A glycine with no side chain to shield its backbone sits in a loop of our target, a bacterial FAS1-like dehydratase domain-containing protein. Around it lie several glutamates, an arginine and a few hydrophobic side chains, and against this surface we place a nanobody.

Target sequence: MTTDYQEEERQVMANLDYDRSVVGVEVEVGHHEVTKEKIIEYAEALGETNPLYLDEEFAKGTPYGGIIAPPLFYNMFSLASGLDPKVNFGTTGFDAGQHAEFFEPVRPGDTIYATSEISSVYAKTGRTGTMVFTVRRTSYRNQNGELTTVVERRNVRRDIRK

Starting nanobody: EVQLQASGGGFVQPGGSLRLSCAASGATLSGRIVGWFRQAPGKEREFVSAIPLFPGGRHYYADSVKGRFTISRDNSKNTVYLQMNSLRAEDTATYYCAWVLDVKRPDEVDYWGQGTQVTVSS

Predicted complex (target, then binder):
């Protein structure tokens, strides 16, 4: 049996005004050369003290064999806008957070390629009204085609129940 | 959705050559990874080759084809090629191209389109 909220949610999704053709379409949004100097500069700006990011002699003694970038180094990359699903819903919107997964470390001499896609658009309906979520997934790969980071960011459009 | 379509298969004698094409429609190939896979009747699908479409990207080959097959890209045609030389009977299979998410995990493929048949026989 469908509850009132589940049926309302289904109706919102059925009538939702957005570009369904961009969902699942991955496009390149940038590439960035990584240098040891950029890694150290970023780490210092954040107040990092881990010598893996700062001290080449220390890092050479680790399984990495050299300095690597801190996990959040991808935030330094300027990216072009990806595809826009043009969700037309509600009167307000906000960033509902992000989640990142980490794979290969980023090393000096890497070139990091970023691609972006809208992985899903969905609605949730409850006592306070309906929220429409847009999930953007950005995948970062080094020049060898190995993933380094996958970041999912959620944006919400909402219409508050009167 | 951007789709990849493999073509260029056919019949060839042992020792012969064929060139397969993998064409994308819609979005550009740039910044992505294209892989070639093959499946002989009654066998599991296996990895053949992959090309990250980045400047200076390293090309990857299965041990069974290394030195005989060459993967390449034509930037002007949004197409990846697999040049197959010194073909052997064991290369007989249906060949597929697909988007590869990570070259360390080539089996993680979301969509398998129609393949192109390669038959190596006298």
């Amino acid at each position: 049996m469908t509850t009132d909220y589940q049926e309302e949610e289904r109706q919102v999704m059925a009538n939702l005004d957005y570009d369904r053709s961009v969902v699942g379409v991955e496009v390149e949004v940038g590439h960035h050369e990584v240098t040891k100097e950029k890694i150290i500069e970023y780490a210092e700006a954040l107040g990092e003290t881990n010598p893996l990011y700062l001290d080449e002699e220390f890092a050479k003694g680790t399984p990495y064999g050299g300095i690597i970038a801190p996990p959040l180094f991808y935030n330094m990359f300027s990216l072009a806008s990806g595809l826009d699903p043009k969700v037309n819903f509600g009167t307000t919107g906000f960033d509902a957070g992000q989640h990142a997964e980490f794979f290969e470390p980023v090393r000096p001499g890497d070139t990091i390629y970023a691609t972006s896609e809208i992985s899903s658009v969905y609605a949730k309906t409850g006592r306070t009204g309906t929220m429409v979520f847009t999930v953007r997934r950005t995948s970062y790969r080094n020049q060898n085609g190995e993933l380094t980071t996958v970041v999912e960011r959620r944006n919400v459009r909402r219409d508050i129940r009167k | 959705e951007v789709q990849l379509q493999a073509s260029g298969g056919g019949f060839v004698q042992p020792g012969g050559s064929l060139r397969l094409s993998c064409a994308a429609s819609g979005a550009t190939l740039s910044g992505r990874i294209v892989g070639w896979f093959r499946q002989a009747p009654g066998k599991e699908r296996e990895f053949v080759s992959a090309i990250p479409l980045f400047p200076g990207g390293r090309h990857y080959y299965a041990d069974s084809v290394k030195g005989r097959f060459t993967i390449s890209r034509d930037n002007s045609k949004n197409t990846v090629y697999l040049q197959m030389n010194s073909l052997r009977a064991e290369d007989t299979a249906t060949y597929y191209c697909a988007w590869v998410l990570d070259v360390k995990r080539p089996d993680e493929v979301d969509y398998w389109g129609q393949g192109t048949q390669v038959t190596v026989s006298s």

All structures and outcomes here are computed rather than measured, with each effect judged by comparing predicted interfaces. Numbering runs sequentially along each chain, and edits always belong to the binder.

## Design 1

What happens with G31I and P33 in place of isoleucine (I33P), both in CDR1?

Prediction: The modelled interface improves greatly, making this the running best. I31 only grazes target E26, E28 and T115, while P33 rests on target R141 and G145 as isoleucine did. The binder's R58 backbone gains a hydrogen bond to target N144. A stiffer CDR1 may help, but neither edit can take sole credit.

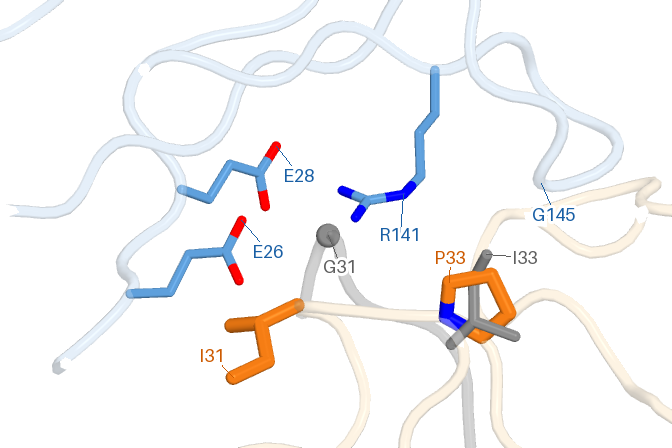
G31I and I33P near E26, E28, R141 and G145, with old side chains gray, new ones orange and target residues blue. Each close-up shows one of several predicted models, with close polar atoms joined by dashes; the description keeps to bonds found in a majority of the models.

## Design 2

How do two aromatics fare, R58F in CDR2 and D102Y in CDR3?

Prediction: The modelled interface deteriorates sharply, and no reliable pose emerges. In the running best, R58 lies against target N144 and D102 hydrogen-bonds to the backbone of target L147. Rings may fit these polar roles poorly.

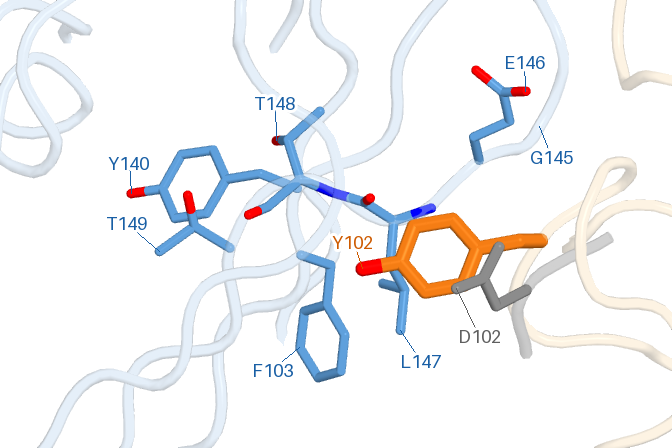
D102Y, laid onto the earlier pose, near target F103, E146 and L147.

## Design 3

What about P33Q in CDR1, with F54R and G57S in CDR2?

Prediction: A large deterioration follows. Q33 and S57 hydrogen-bond to the target backbone at G145 and Q143, and R54 forms a salt bridge with target E28. Yet the pose shifts, position 54 leaves target Q143, and R58 loses its bond to target N144. New polar contacts apparently cannot repay the disturbed fit.

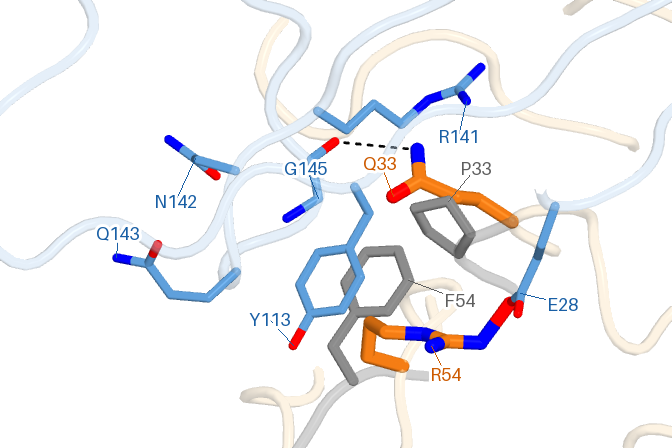
F54R and P33Q beside target E28, Y113, Q143 and G145.

## Design 4

Suppose G57S comes with R105I in CDR3?

Prediction: The modelled interface deteriorates greatly, leaving the binder's placement uncertain. Before, G57 brushes target Q143 and N144, and R105 leans on target F103. The loss may involve glycine's backbone freedom, arginine's reach to the ring, or both.

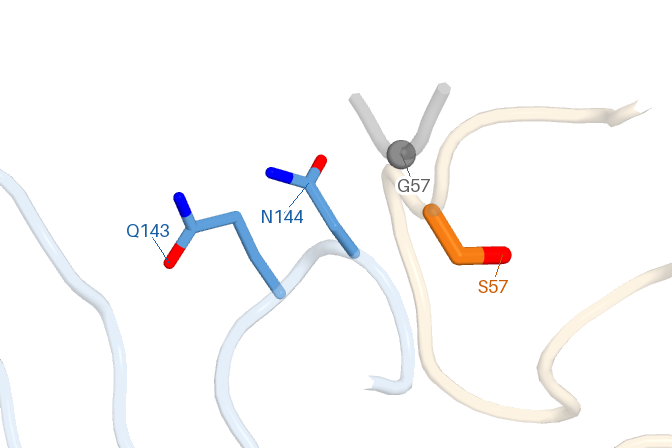
G57S beside target Q143 and N144.

## Design 5

What if each CDR takes an aliphatic edit: R32L, F54I and L101I?

Prediction: The modelled interface deteriorates. L32 gives up arginine's salt bridges to target E26 and E117, and I54 keeps target Y113 but loses Q143. I101 preserves the backbone bond to target R141, so the other edits seem likelier causes.

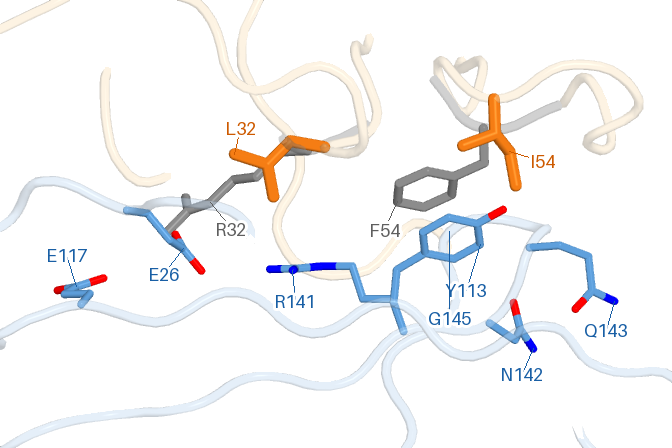
F54I and R32L near target E26, Y113, E117 and Q143.

## Design 6

What does P55M alone do in CDR2?

Prediction: It brings a steep deterioration, with no dependable pose. P55 only skims target Y113, so contacts hardly explain this. Proline restricts the backbone and may hold the loop in shape.

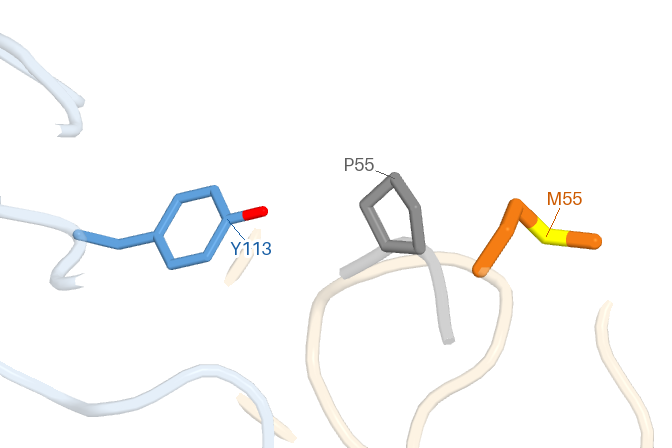
P55M, laid onto the earlier pose, beside target Y113.

## Design 7

Where do F54Y and G57Q in CDR2, plus V103Y in CDR3, take us?

Prediction: The modelled interface deteriorates severely, and the binder cannot be placed with confidence. Previously F54 covers target Y113 and Q143, while V103 pairs backbone to backbone with target G145. Every edit adds bulk near this target loop, which may crowd it.

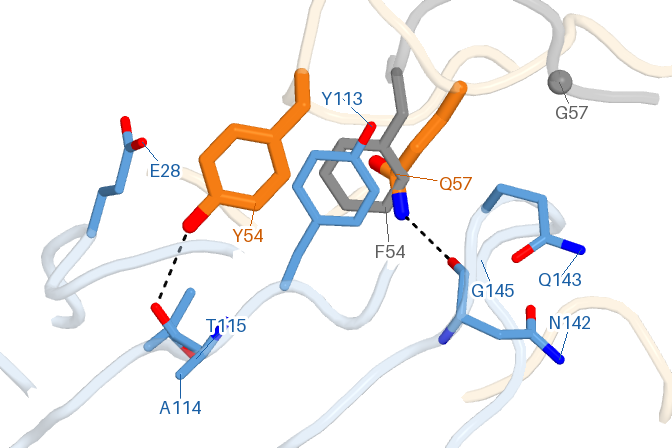
F54Y and G57Q near target Y113, Q143 and G145.

## Design 8

What comes of S30R in CDR1?

Prediction: The modelled interface improves, and the edit joins the running best. Serine has no lasting contact, whereas R30 lies against target E26 and forms a salt bridge with target E117. The I31 backbone also gains a hydrogen bond to E26. A long, positive side chain plausibly suits this acidic patch.

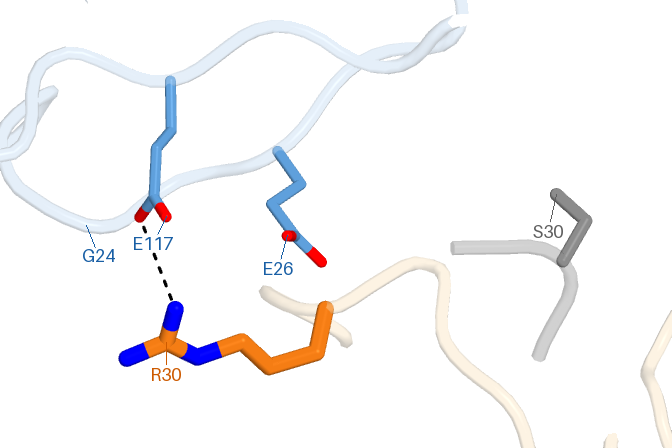
S30R near target G24, E26 and E117, with the old binder laid onto the new pose.

## Design 9

How about P55I in CDR2, with D102F and R105H in CDR3?

Prediction: The deterioration is large, and no trustworthy pose remains. Phenylalanine cannot reproduce aspartate's hydrogen bond to target L147, though removing the proline or shortening the side chain on target F103 could also contribute.

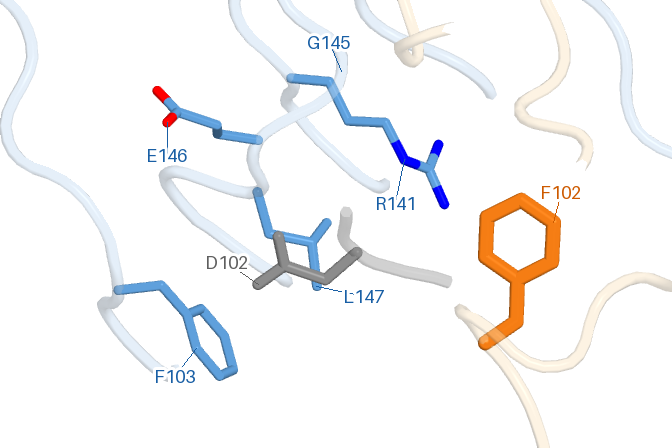
D102F, laid onto the earlier pose, near target F103, E146 and L147.

## Design 10

What follows from R58W alone in CDR2?

Prediction: The modelled interface deteriorates greatly, with the pose unresolved. R58 bonds to target N144 through its backbone, which tryptophan also has. But arginine additionally nestles against N144, where a broad, rigid ring may not fit.

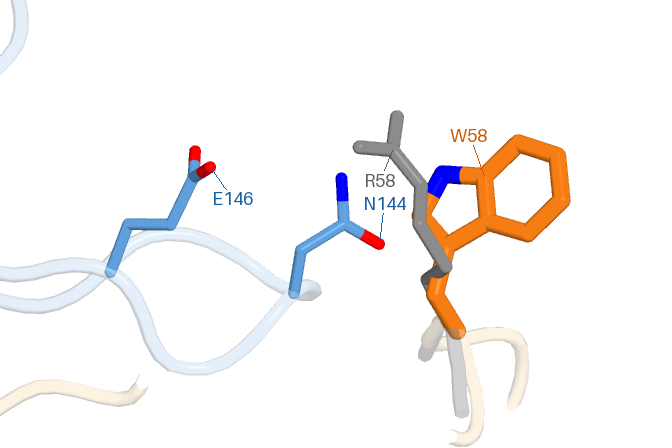
R58W beside target N144 and E146.

## Design 11

What do L29F, L53P and L101R, one per CDR, do together?

Prediction: The modelled interface improves, and all three enter the running best. R101 keeps the backbone bond to target R141 and now reaches target L147. F29 drops leucine's contacts with target V25 and E26, while position 53 still has no steady partner.

Elsewhere, framework Y60 hydrogen-bonds to target E146 and K104 meets target E104. R30 and R32 lose their salt bridges to target E117, and I31 its bond to target E26. The gains around CDR3 and Y60 seem to outweigh the CDR1 losses, though no edit is isolated.

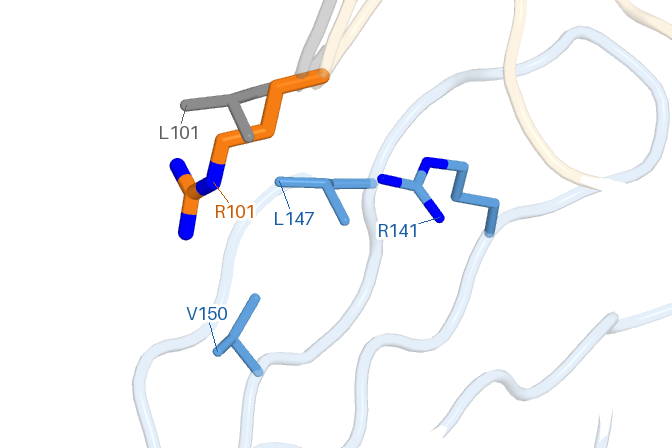
L101R beside target R141, L147 and V150.

## Design 12

Now I31L, F54Y and D102W, again one per CDR: what do you expect?

Prediction: The modelled interface deteriorates sharply. L31 trades target T115 for E28, and Y54 adds target G145. W102 spreads over target F103, E104 and L147 without aspartate's hydrogen bond. Meanwhile V103 loses its backbone bond to target G145 and R105 leaves target F103, suggesting that added bulk displaces CDR3.

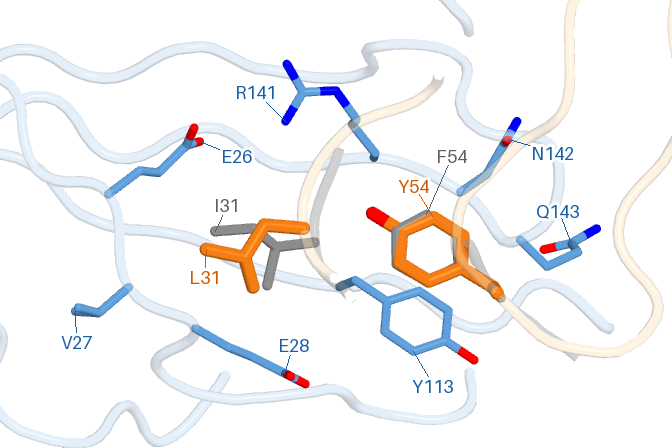
I31L and F54Y near target E26, V27, E28, Y113 and Q143.

## Design 13

What if arginines become amides, with R32Q in CDR1 and R105N in CDR3?

Prediction: We see a deterioration. Q32 hydrogen-bonds to target E26 in place of a salt bridge, and N105 no longer holds target F103. Lost charge and lost length may both matter.

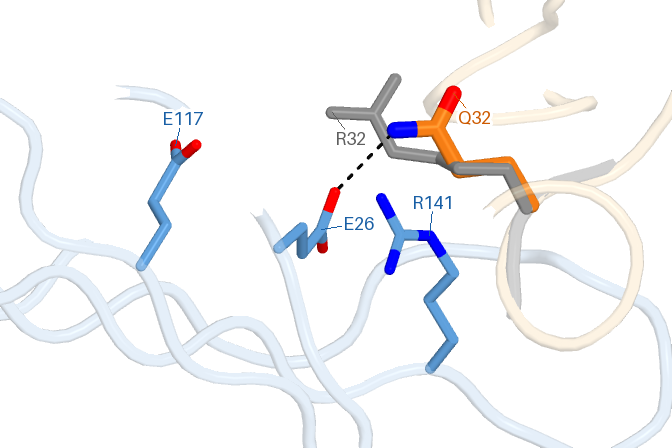
R32Q near target E26, E117 and R141.

## Design 14

How do G57P and R58T in CDR2 fare with D102E in CDR3?

Prediction: The modelled interface deteriorates heavily, yielding no credible pose. Threonine cannot supply the salt bridge R58 now makes with target E146. Proline may also distort CDR2, and glutamate may overshoot the backbone of target L147.

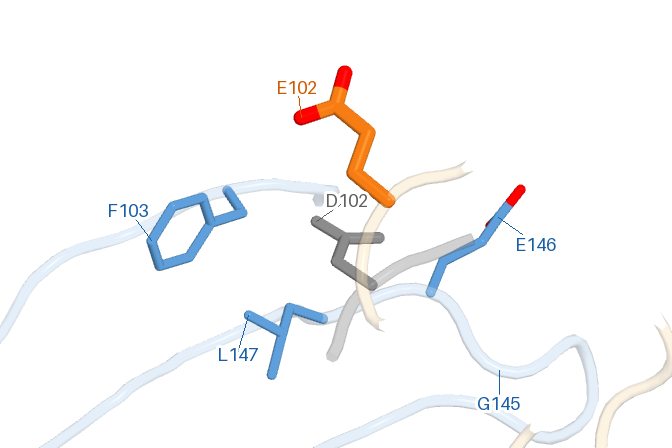
D102E, laid onto the earlier pose, near target F103, G145, E146 and L147.

## Design 15

What about V100I and V109A in CDR3?

Prediction: The modelled interface is essentially unchanged, so the running best stays. Neither position steadily touches the target before or after. Y60 gains a hydrogen bond to the backbone of target N144, without evident benefit.

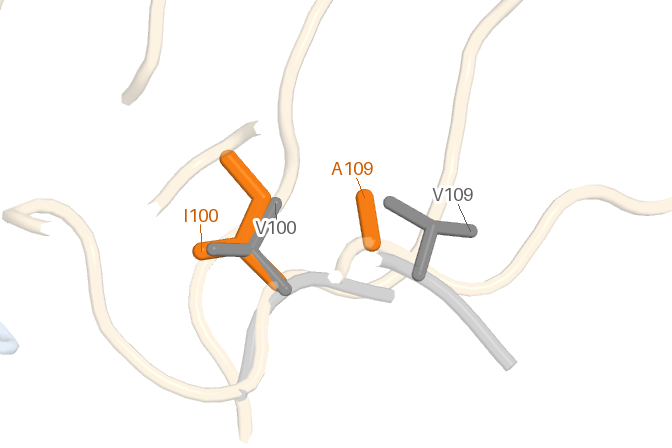
V100I and V109A, with no target residue close enough to draw.

## Design 16

Suppose we combine P33I, P53A and R101L across the CDRs?

Prediction: The modelled interface deteriorates. I33 still meets target G145 and A53 has no steady partner, but L101 loses target L147. F54 also leaves target Q143, and Y60 exchanges its bond to target E146 for one to N144. Both the prolines and the arginine may help seat the loops.

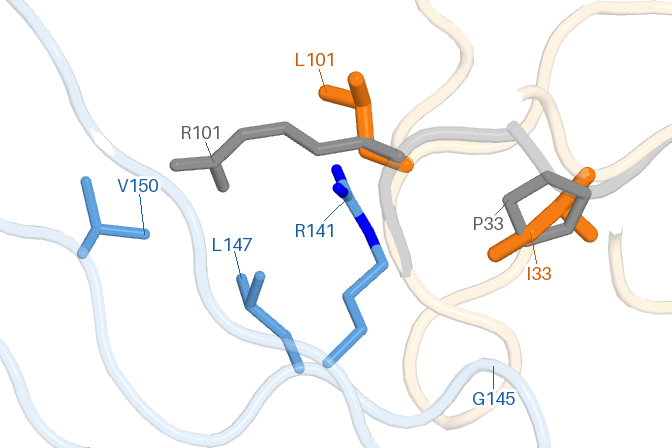
R101L and P33I near target R141, G145, L147 and V150.

## Design 17

And V100I by itself?

Prediction: The modelled interface holds level, and the edit is not kept. Neither side chain engages the target steadily, so the extra carbon presumably has little to act on.

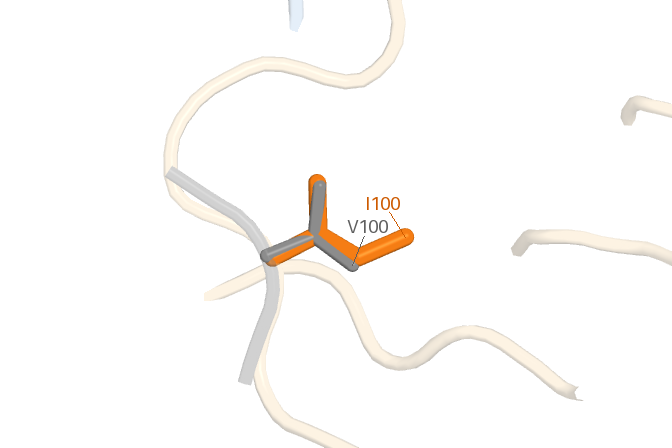
V100I, with no target residue near enough to show.

## Design 18

What results from I31L in CDR1 with K104D in CDR3?

Prediction: The modelled interface deteriorates. L31 retains isoleucine's partners and adds target E28. D104 loses lysine's salt bridge to target E146 and sets a negative charge beside target E104 and E146. Repulsion is the likelier cause, although the edits are not separated.

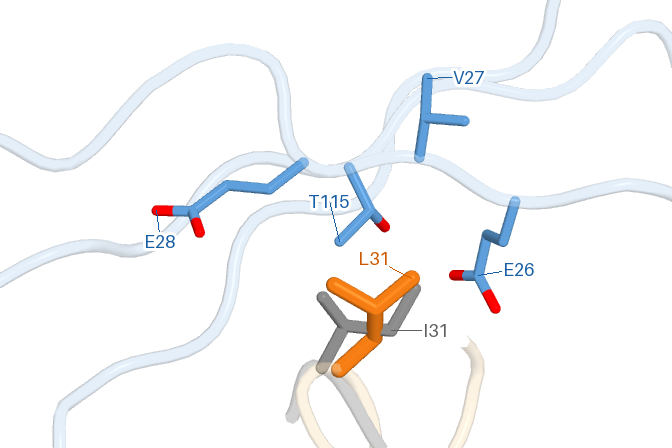
I31L beside target E26, V27, E28 and T115.

## What this target wants

Design 11 is the overall best, carrying L29F, S30R, G31I, I33P, L53P and L101R. Its interface is confidently predicted and greatly improved over the start.

Final nanobody: EVQLQASGGGFVQPGGSLRLSCAASGATFRIRPVGWFRQAPGKEREFVSAIPPFPGGRHYYADSVKGRFTISRDNSKNTVYLQMNSLRAEDTATYYCAWVRDVKRPDEVDYWGQGTQVTVSS

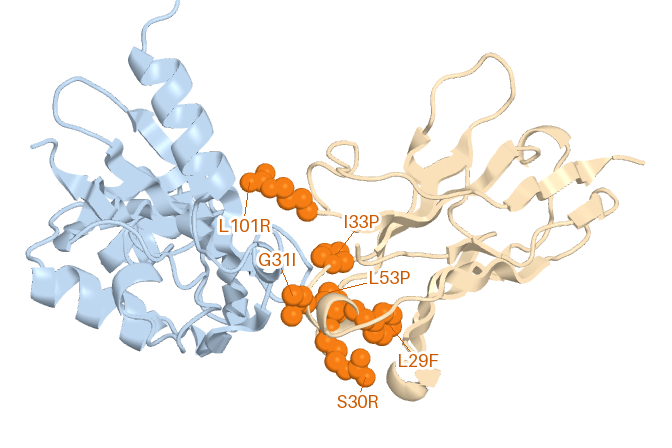
The final complex, with the target pale blue, the binder pale orange and side chains that differ from the start as orange spheres.

The predictions favor a close, hydrogen-bonded fit along the target from R141 to L147. The backbones of binder R58, R101 and V103 bond to target N144, R141 and G145 respectively, while the short, acidic D102 reaches the backbone of target L147.

Around this core, they favor long, positive side chains: binder R32 by target E26, R58 and K104 by target E146, and R105 on target F103. Hydrophobic contacts complete the fit, with branched I31 on target V27 and T115, compact P33 on target G145, and aromatic F54 on target Y113.

The clearest edits to avoid are P55M and R58W, each very costly alone. Combined edits also argue, less directly, against replacing G57, enlarging D102 or putting an acid at binder position 104. Above all, the predictions favor keeping the backbone bonds to the target's glycine-bearing loop over adding contacts at their expense.